Target, RNA polymerase subunit sigma-70 from Serinicoccus (possibly one domain of it): MARAARPVDEDFARFVGAHQHTLQRAAYLLCGDRELARDLTQEALTRTAQRWHRVRDGLPLAYARRILYTVNVDRWRRTGPEVLTDTPPERASSGDDAWATSLAIRDALQQLPPRVRAVVVLRYVEDLDVATTAQTLGISDGTVKSQTSDGIRRLRELLTEVRTDA
Starting design, a nanobody: QVQLVESGGGVVQAGGSLRLSCAASGSLPFLTKMAWYRQAPGNVRRLVAAIKASNGSTNYEDSVRGRFTISRDNAENTVSLQMNSLKPEDTAIYYCNVGVIDLSRLLQLHSWGQGTQVTVSS

In silico complex, binder last:
Amino acid sequence: MARAARPVDEDFARFVGAHQHTLQRAAYLLCGDRELARDLTQEALTRTAQRWHRVRDGLPLAYARRILYTVNVDRWRRTGPEVLTDTPPERASSGDDAWATSLAIRDALQQLPPRVRAVVVLRYVEDLDVATTAQTLGISDGTVKSQTSDGIRRLRELLTEVRTDA
Amino acid sequence: QVQLVESGGGVVQAGGSLRLSCAASGSLPFLTKMAWYRQAPGNVRRLVAAIKASNGSTNYEDSVRGRFTISRDNAENTVSLQMNSLKPEDTAIYYCNVGVIDLSRLLQLHSWGQGTQVTVSS
């Protein structure tokens, strides 16, 4: 059964509503820039839409994630690290410490090699297991395990002290 | 969510010693610090000792410096507080605390134990 018309697919719209914030969060952690993260997310969703009828009955979120990572890695190889701009809050309270902590964590992630960063994000933000992370990134389970350990060690070193309000 | 199990509290005579222990369950890949706080009756909860996960450096409240020692067992995710030369003014509920980075929220989160009573009789 062919679908030649261009009406909004309600099933795809529901997928976008359920998952766009998850994808955008992952994109932001991968690239460090909110505007670029929106662009990367939009591209991943657009490519998923183009293949929707092929992927809808399988694992469409995993498909969208793979696109997101691939597009980000290709962009990074062409342009290198993004010049980051802060998203300044209008704050008059303890939010200044939370904002500074958030920037420190973002900046620490950006100091990781891109493949190590991707592994950490998929493992601990997307909560994927080793096998699924390996499949998504096209690397071995052993590489996922070693890059996970390396990423955790580097982040601990980069985040030597984070202040608390308590 | 990190779950903390404290032990080692009790009643001891002045001049005595106790060792508090706190075991953190679960995976703590982004642990930043482990600490002990205490709260005496009628007072606010105050830091007693802390140890950084990254390099093991320690910090102590002035009144316990030289008498208390915080230490961490990396293999067991356990933090201990050796308390020597105890005084009646050390009587308090002692709370274990851990700080953990939540990468998805870009925040540091803190988890607290339920507290263990230490009573120092004269």

Every structure and every change in binding described here was computed by a structure prediction model and never measured in a lab, so whether any of these designs really binds is unknown.

## Trial 1: P29A/L106A

Once P29A/L106A was in the sequence, predicted affinity was lower, and the starting design remained the running best. P29 sits in CDR1 and L106 in CDR3. The model could not place the starting nanobody reliably on the target, and it could not place this mutant either, so there were no contacts to compare. Both mutations left a small methyl side chain. One possible reason for the drop is that alanine offers little surface for hydrophobic contact, but the pair was tested together and neither mutation can be blamed alone.

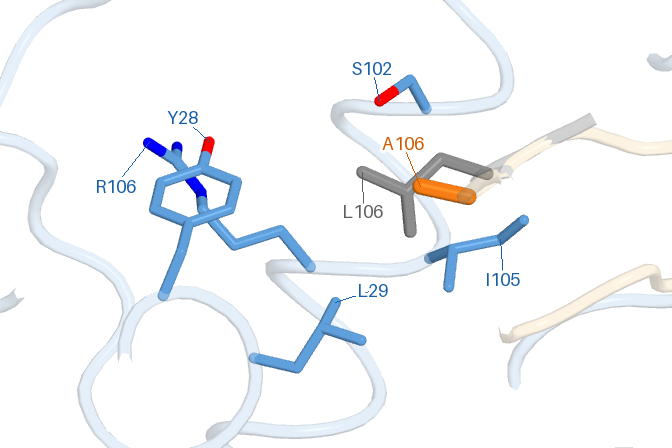
Close-up of L106A, with the old side chain in gray, the new one in orange and target residues Y28, L29, S102, I105 and R106 in blue. Throughout, dashed lines are the polar contacts of just the one model drawn; the text goes by what most predictions agree on, which may be fewer bonds.

## Trial 2: L31D/I101E

The L31D/I101E mutant, set against the running best, was predicted to be a weaker binder of the target, and it was dropped. L31 is in CDR1 and I101 in CDR3. Each mutation exchanged a hydrophobic side chain for an acidic one. There was still no dependable model of the complex before or after, so the contacts cannot explain the result. A plausible inference is that two new negative charges were costly where greasy side chains had been.

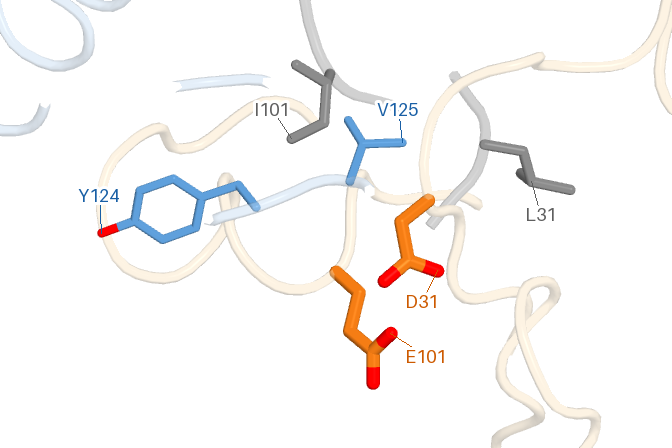
Close-up of I101E and L31D, with the old binder laid onto the new pose, near target residues Y124 and V125.

## Trial 3: S104N/L107Y

There was reason to expect that S104N/L107Y made binding to the target weaker, so the starting design stayed the running best. Both residues are in CDR3. S104N kept a polar side chain but made it larger, while L107Y replaced an aliphatic side chain with a bulkier aromatic one carrying a hydroxyl. Neither version was placed with any certainty, and nothing in the models says which mutation mattered or why.

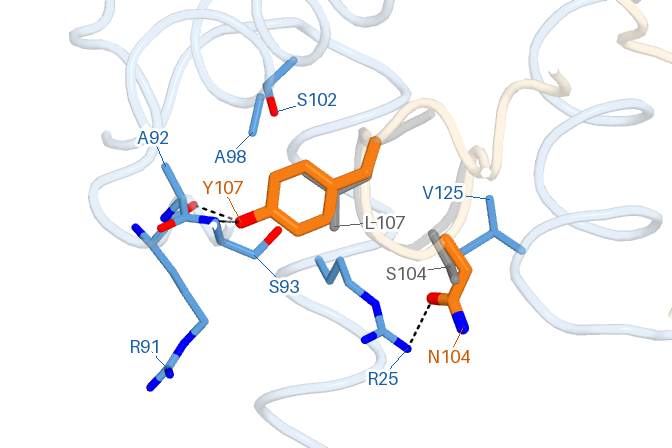
Close-up of L107Y and S104N near target residues R25, R91, A92, S93, A98, S102 and V125.

## Trial 4: F30Y/H110K

Once F30Y/H110K was in the sequence, affinity was predicted to be lower, and the mutant was not carried forward. F30 is in CDR1 and H110 near the end of CDR3. F30Y is a small change that keeps the ring and adds a hydroxyl; H110K brings in a full positive charge. The binding pose was again unresolved on both sides of the comparison. The added polarity at position 30 may have been unwelcome, but H110K could equally have caused the loss.

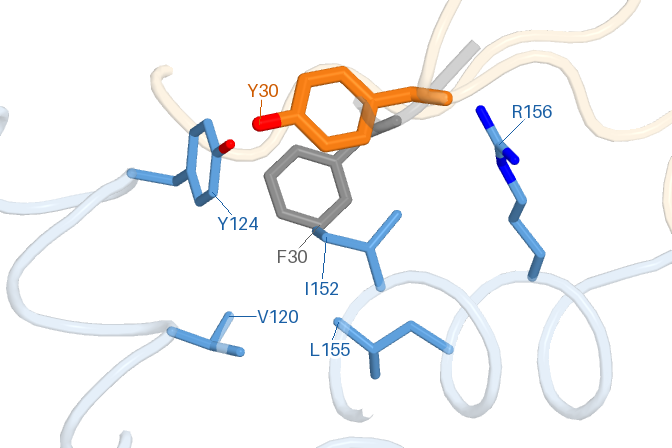
Close-up of F30Y near target residues V120, Y124, I152, L155 and R156.

## Trial 5: P29I/Q108L

The P29I/Q108L mutant, set against the running best, was predicted to be a stronger binder of the target, and it became the new running best. It was also the first version the model could dock with confidence. In CDR1, I29 lay against the target's Y124 and I152, and its backbone hydrogen-bonded to R156. In CDR3, L108 rested against T164. Both mutations added hydrophobic surface of a size that alanine at position 29 had lacked, which probably helped, though their shares cannot be separated.

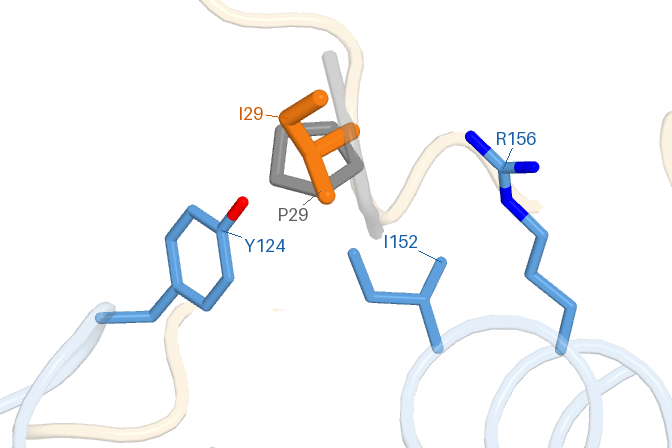
Close-up of P29I near target residues Y124, I152 and R156.

## Trial 6: L28Y/S104G

There was reason to expect that L28Y/S104G made binding to the target much weaker, and the running best stood. In that design, L28 in CDR1 only grazed the target's R156, and S104 in CDR3 sat against V125. With both mutations in place, the model lost its reliable placement of the nanobody. These were modest contacts to lose, so they do not account for so large a drop.

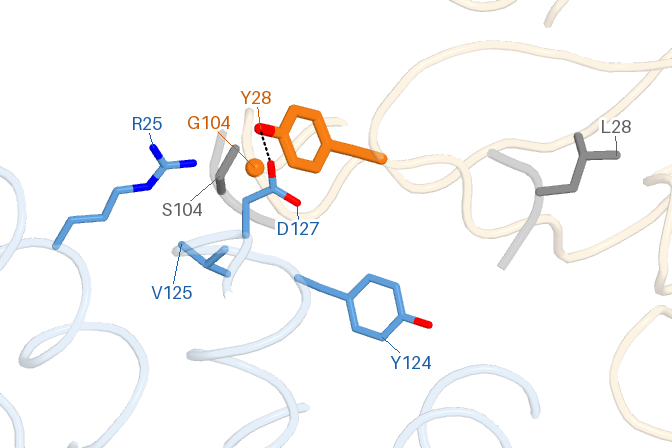
Close-up of S104G and L28Y near target residues R25, Y124, V125 and D127.

## Trial 7: F30L/L106Q

Once F30L/L106Q was in the sequence, predicted affinity was far lower, and the mutant was discarded. Both positions had been busy in the running best. F30 in CDR1 nestled against the target's Y124, I152 and L155, while L106 in CDR3 touched Y28, L29, S102 and I105. No trustworthy pose survived the change. Leucine is hydrophobic but has no aromatic ring, which may be part of the cost at position 30; the effect of L106Q was not isolated.

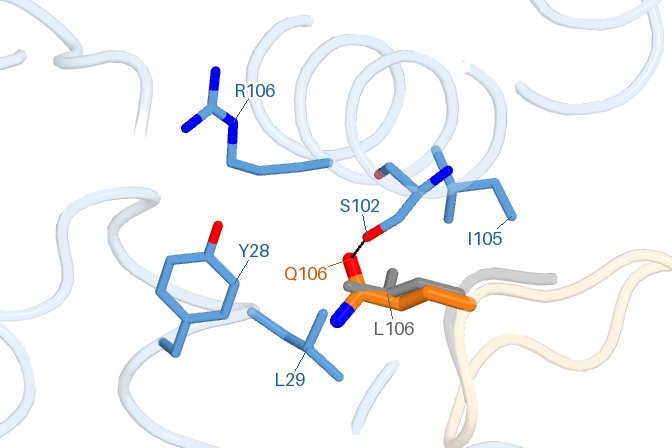
Close-up of L106Q near target residues Y28, L29, S102, I105 and R106.

## Trial 8: L31A/I101R

The L31A/I101R mutant, set against the running best, was predicted to be a far weaker binder of the target, so it was set aside. L31 in CDR1 had made only slight contact with the target's R156. I101 in CDR3 had been in close contact with two hydrophobic helix residues, I105 and L159. The mutant could not be docked reliably. A charged arginine probably suits that greasy pair poorly, and the same reasoning would fit the earlier I101E, although both came with a change at position 31.

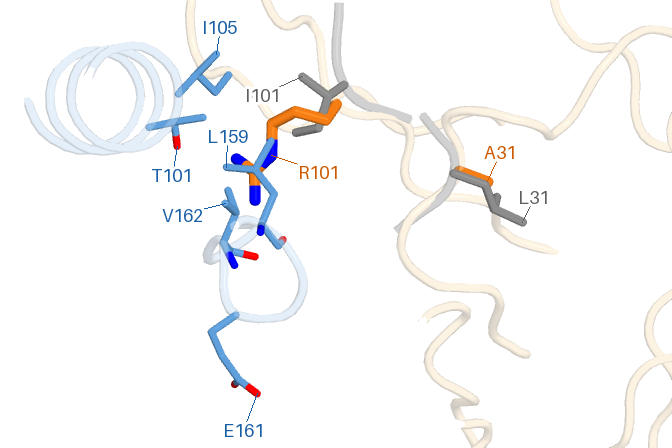
Close-up of I101R and L31A, with the mutant laid onto the earlier design's pose, near target residues T101, I105, L159, E161 and V162.

## Trial 9: K52H/L106N

There was reason to expect that K52H/L106N made binding to the target much weaker, and the running best was kept. K52, in CDR2, had formed a salt bridge with the target's E161, and L106 still touched Y28, L29, S102 and I105. The mutant had no dependable pose. Histidine is mostly uncharged at neutral pH, so it would probably be a poorer partner for E161 than lysine. L106N may have contributed as well.

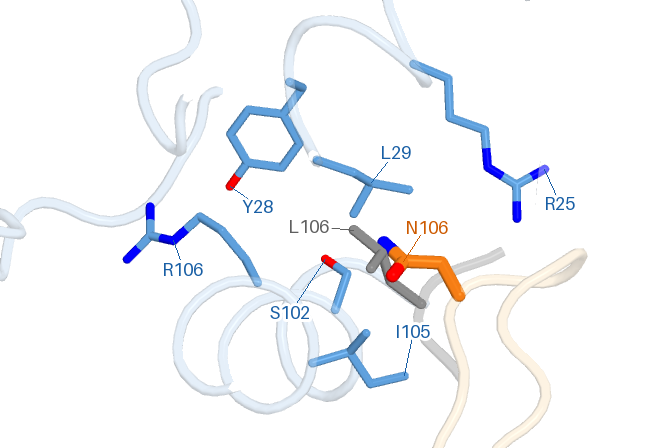
Close-up of L106N near target residues R25, Y28, L29, S102, I105 and R106.

## Trial 10: S104R/L106E

Once S104R/L106E was in the sequence, affinity was predicted to be higher, and the mutant became the running best. In CDR3, S104 had lain against the target's V125; R104 instead formed a salt bridge with D127, and its backbone hydrogen-bonded to R25. L106 gave up most of its hydrophobic contacts, with E106 touching only S102. Elsewhere, the backbone of L31 bonded to R156, K52 reached T160 and I101 reached L155. The opposite charges of R104 and D127 probably helped, something neither asparagine nor glycine at 104 could offer.

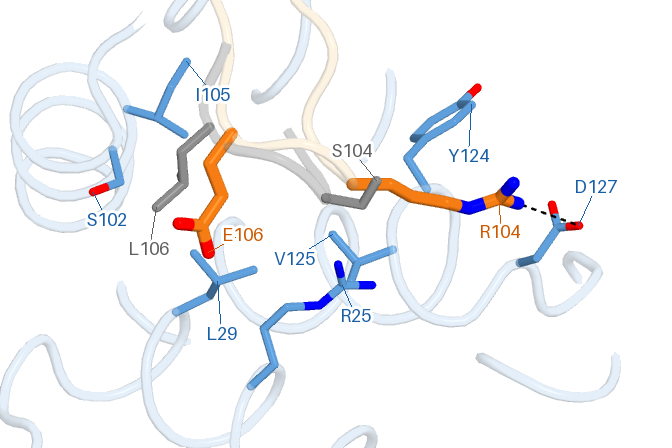
Close-up of L106E and S104R near target residues R25, L29, S102, I105, Y124, V125 and D127.

## Trial 11: L108I/L109P

The L108I/L109P mutant, set against the running best, was predicted to be a far weaker binder of the target, and it went no further. By this stage L108 made only light contact with the target's I105 and L159, and L109 had no lasting contact at all. Even so, the reliable pose disappeared. Lost contacts are too few to explain this. Proline restricts the backbone, so L109P may have disturbed the shape of CDR3, but the trial did not separate it from L108I.

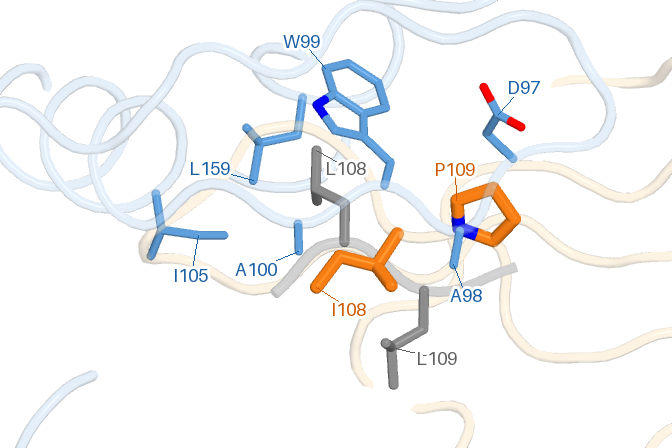
Close-up of L108I and L109P, with the mutant laid onto the earlier design's pose, near target residues D97, A98, W99, A100, I105 and L159.

## Trial 12: L28N/S54A

There was reason to expect that L28N/S54A made binding to the target stronger, and the pair was carried into the running best. In CDR1, N28 hydrogen-bonded to the target's D127 and leaned on Y124, where L28 had only brushed R156. In CDR2, S54 had hydrogen-bonded to E157; A54 lost that bond but touched both R156 and E157. K52 regained its salt bridge with E161, while I29 lost its contacts with Y124, I152 and R156. The small polar side chain of N28 probably suited the site beside D127, but the gain belongs to the pair.

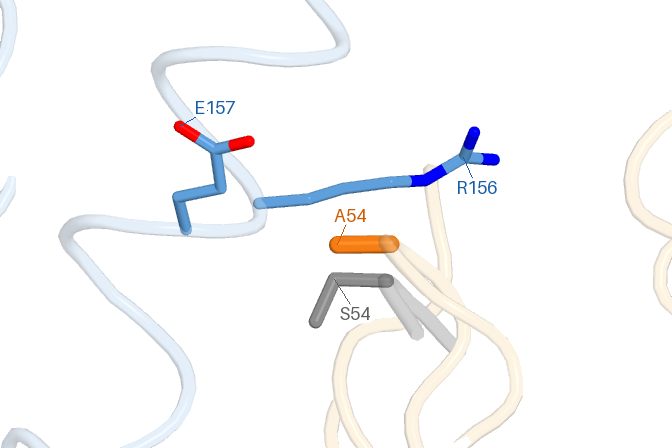
Close-up of S54A near target residues R156 and E157.

## Trial 13: F30M/D102Y

Once F30M/D102Y was in the sequence, predicted affinity was far lower, and the running best was unchanged. F30 had been resting against the target's Y124 and I152, while D102 in CDR3 had only skimmed I105. The mutant could not be placed reliably. Methionine is hydrophobic but not aromatic, so losing the ring may again have mattered; D102Y remains a possible cause too.

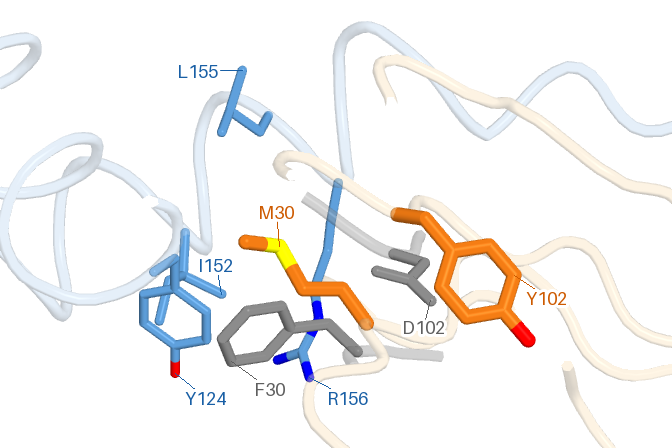
Close-up of F30M and D102Y near target residues Y124, I152, L155 and R156.

## Trial 14: T32L/L107R

The T32L/L107R mutant, set against the running best, was predicted to be a stronger binder of the target, and it took over as the running best. In CDR1, T32 had touched the target's T160; L32 moved to R156 and L159. In CDR3, L107 had made faint contact with T101 and I105, whereas R107 lay against A98. I101 gained I105 and E106 gained R106, but N28 lost its hydrogen bond to D127. Leucine's larger hydrophobic side chain is probably a better match for L159 than threonine's, though L107R shared in the result.

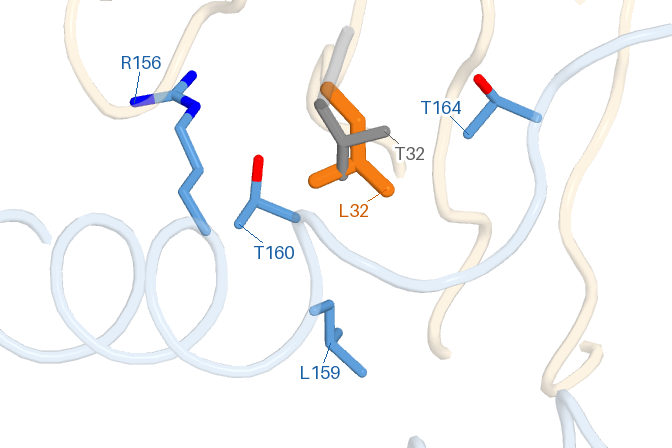
Close-up of T32L near target residues R156, L159, T160 and T164.

## Trial 15: I29S/G99R

There was reason to expect that I29S/G99R made binding to the target weaker, and the mutant was not kept. I29 had made only marginal contact with the target's Y124, and S29 made none that lasted. In CDR3, G99 had touched nothing, yet the side chain of R99 hydrogen-bonded to the backbone of T160 and V162 and lay against T164. The mutant gained contacts and still ranked lower, which the contacts do not explain.

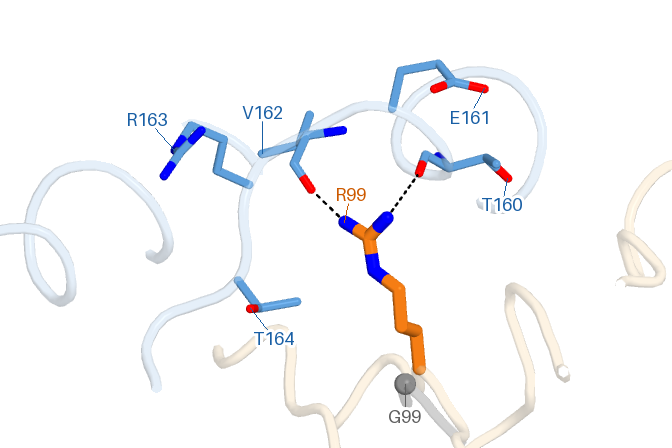
Close-up of G99R near target residues T160, E161, V162, R163 and T164.

## Trial 16: F30L/R105D

Once F30L/R105D was in the sequence, affinity was predicted to be lower, and the running best was retained. L30 kept the same neighbors as F30, the target's I152, L155 and R156. In CDR3, both R105 and D105 made only passing contact with R25. Elsewhere, E106 gained I105 and I101 lost L159. That lost hydrophobic contact may have contributed, but the contacts at the two mutated positions do not account for the drop.

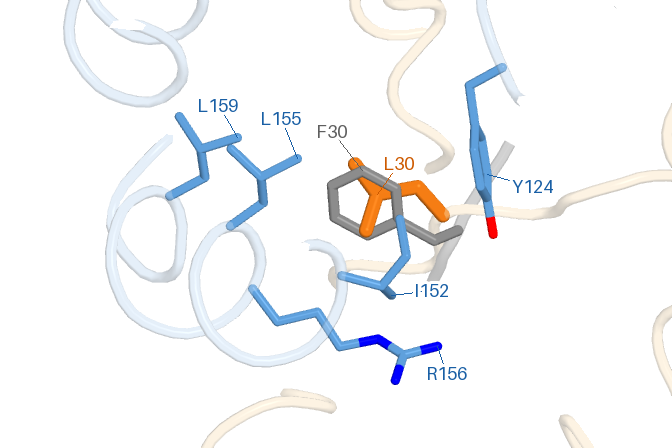
Close-up of F30L near target residues Y124, I152, L155, R156 and L159.

## The final design

The overall best was the mutant from trial 14, which combined L28N/P29I/T32L/S54A/S104R/L106E/L107R/Q108L. It was predicted to bind far better than the starting design, in a pose the model held with confidence.

Final design: QVQLVESGGGVVQAGGSLRLSCAASGSNIFLLKMAWYRQAPGNVRRLVAAIKAANGSTNYEDSVRGRFTISRDNAENTVSLQMNSLKPEDTAIYYCNVGVIDLRRERLLHSWGQGTQVTVSS

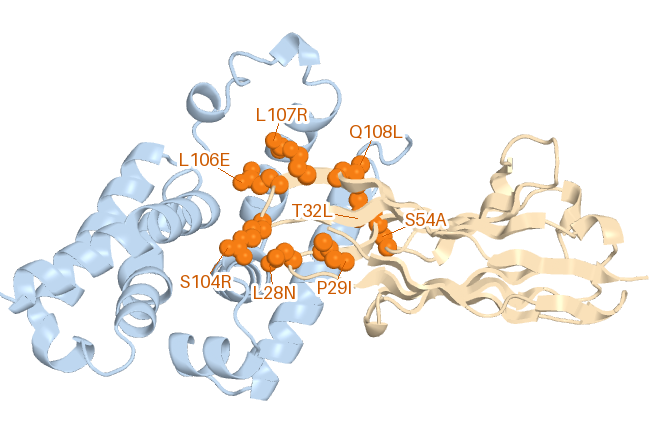
The whole final complex, with the target in pale blue, the binder in pale orange and the side chains that differ from the start as orange spheres.

## What this target wants from a binder

The predictions favor a hydrophobic CDR1 set against the target's I152, L155, R156 and L159. F30 is its anchor: tyrosine, leucine and methionine all ranked lower there, always alongside another mutation. Leucine suited position 32. Isoleucine at 29 outperformed proline in a pair, though its contacts had faded by the end. Position 28 favored small, polar asparagine over tyrosine.

In CDR3, position 101 needs a hydrophobic side chain facing I105 and L159, and both acidic and basic replacements ranked lower. Position 106 favors glutamate, which in the final model bridged to R25 and R106 and hydrogen-bonded to S102; alanine, glutamine and asparagine appeared only in losing pairs. Arginine did well at 104 and 107, and leucine at 108. The salt bridge from R104 to D127 was not among the final contacts, so its lasting value is uncertain.

In CDR2, K52 is best left as lysine, given its recurring link to E161, and alanine is acceptable at 54. The predictions advise against charge at 101, loss of the ring at 30, and the L108I/L109P pair. They also warn against chasing contacts for their own sake, since the pair containing G99R gained several and still ranked lower. Almost all of these lessons come from paired mutations, so testing them singly would be the most useful next step.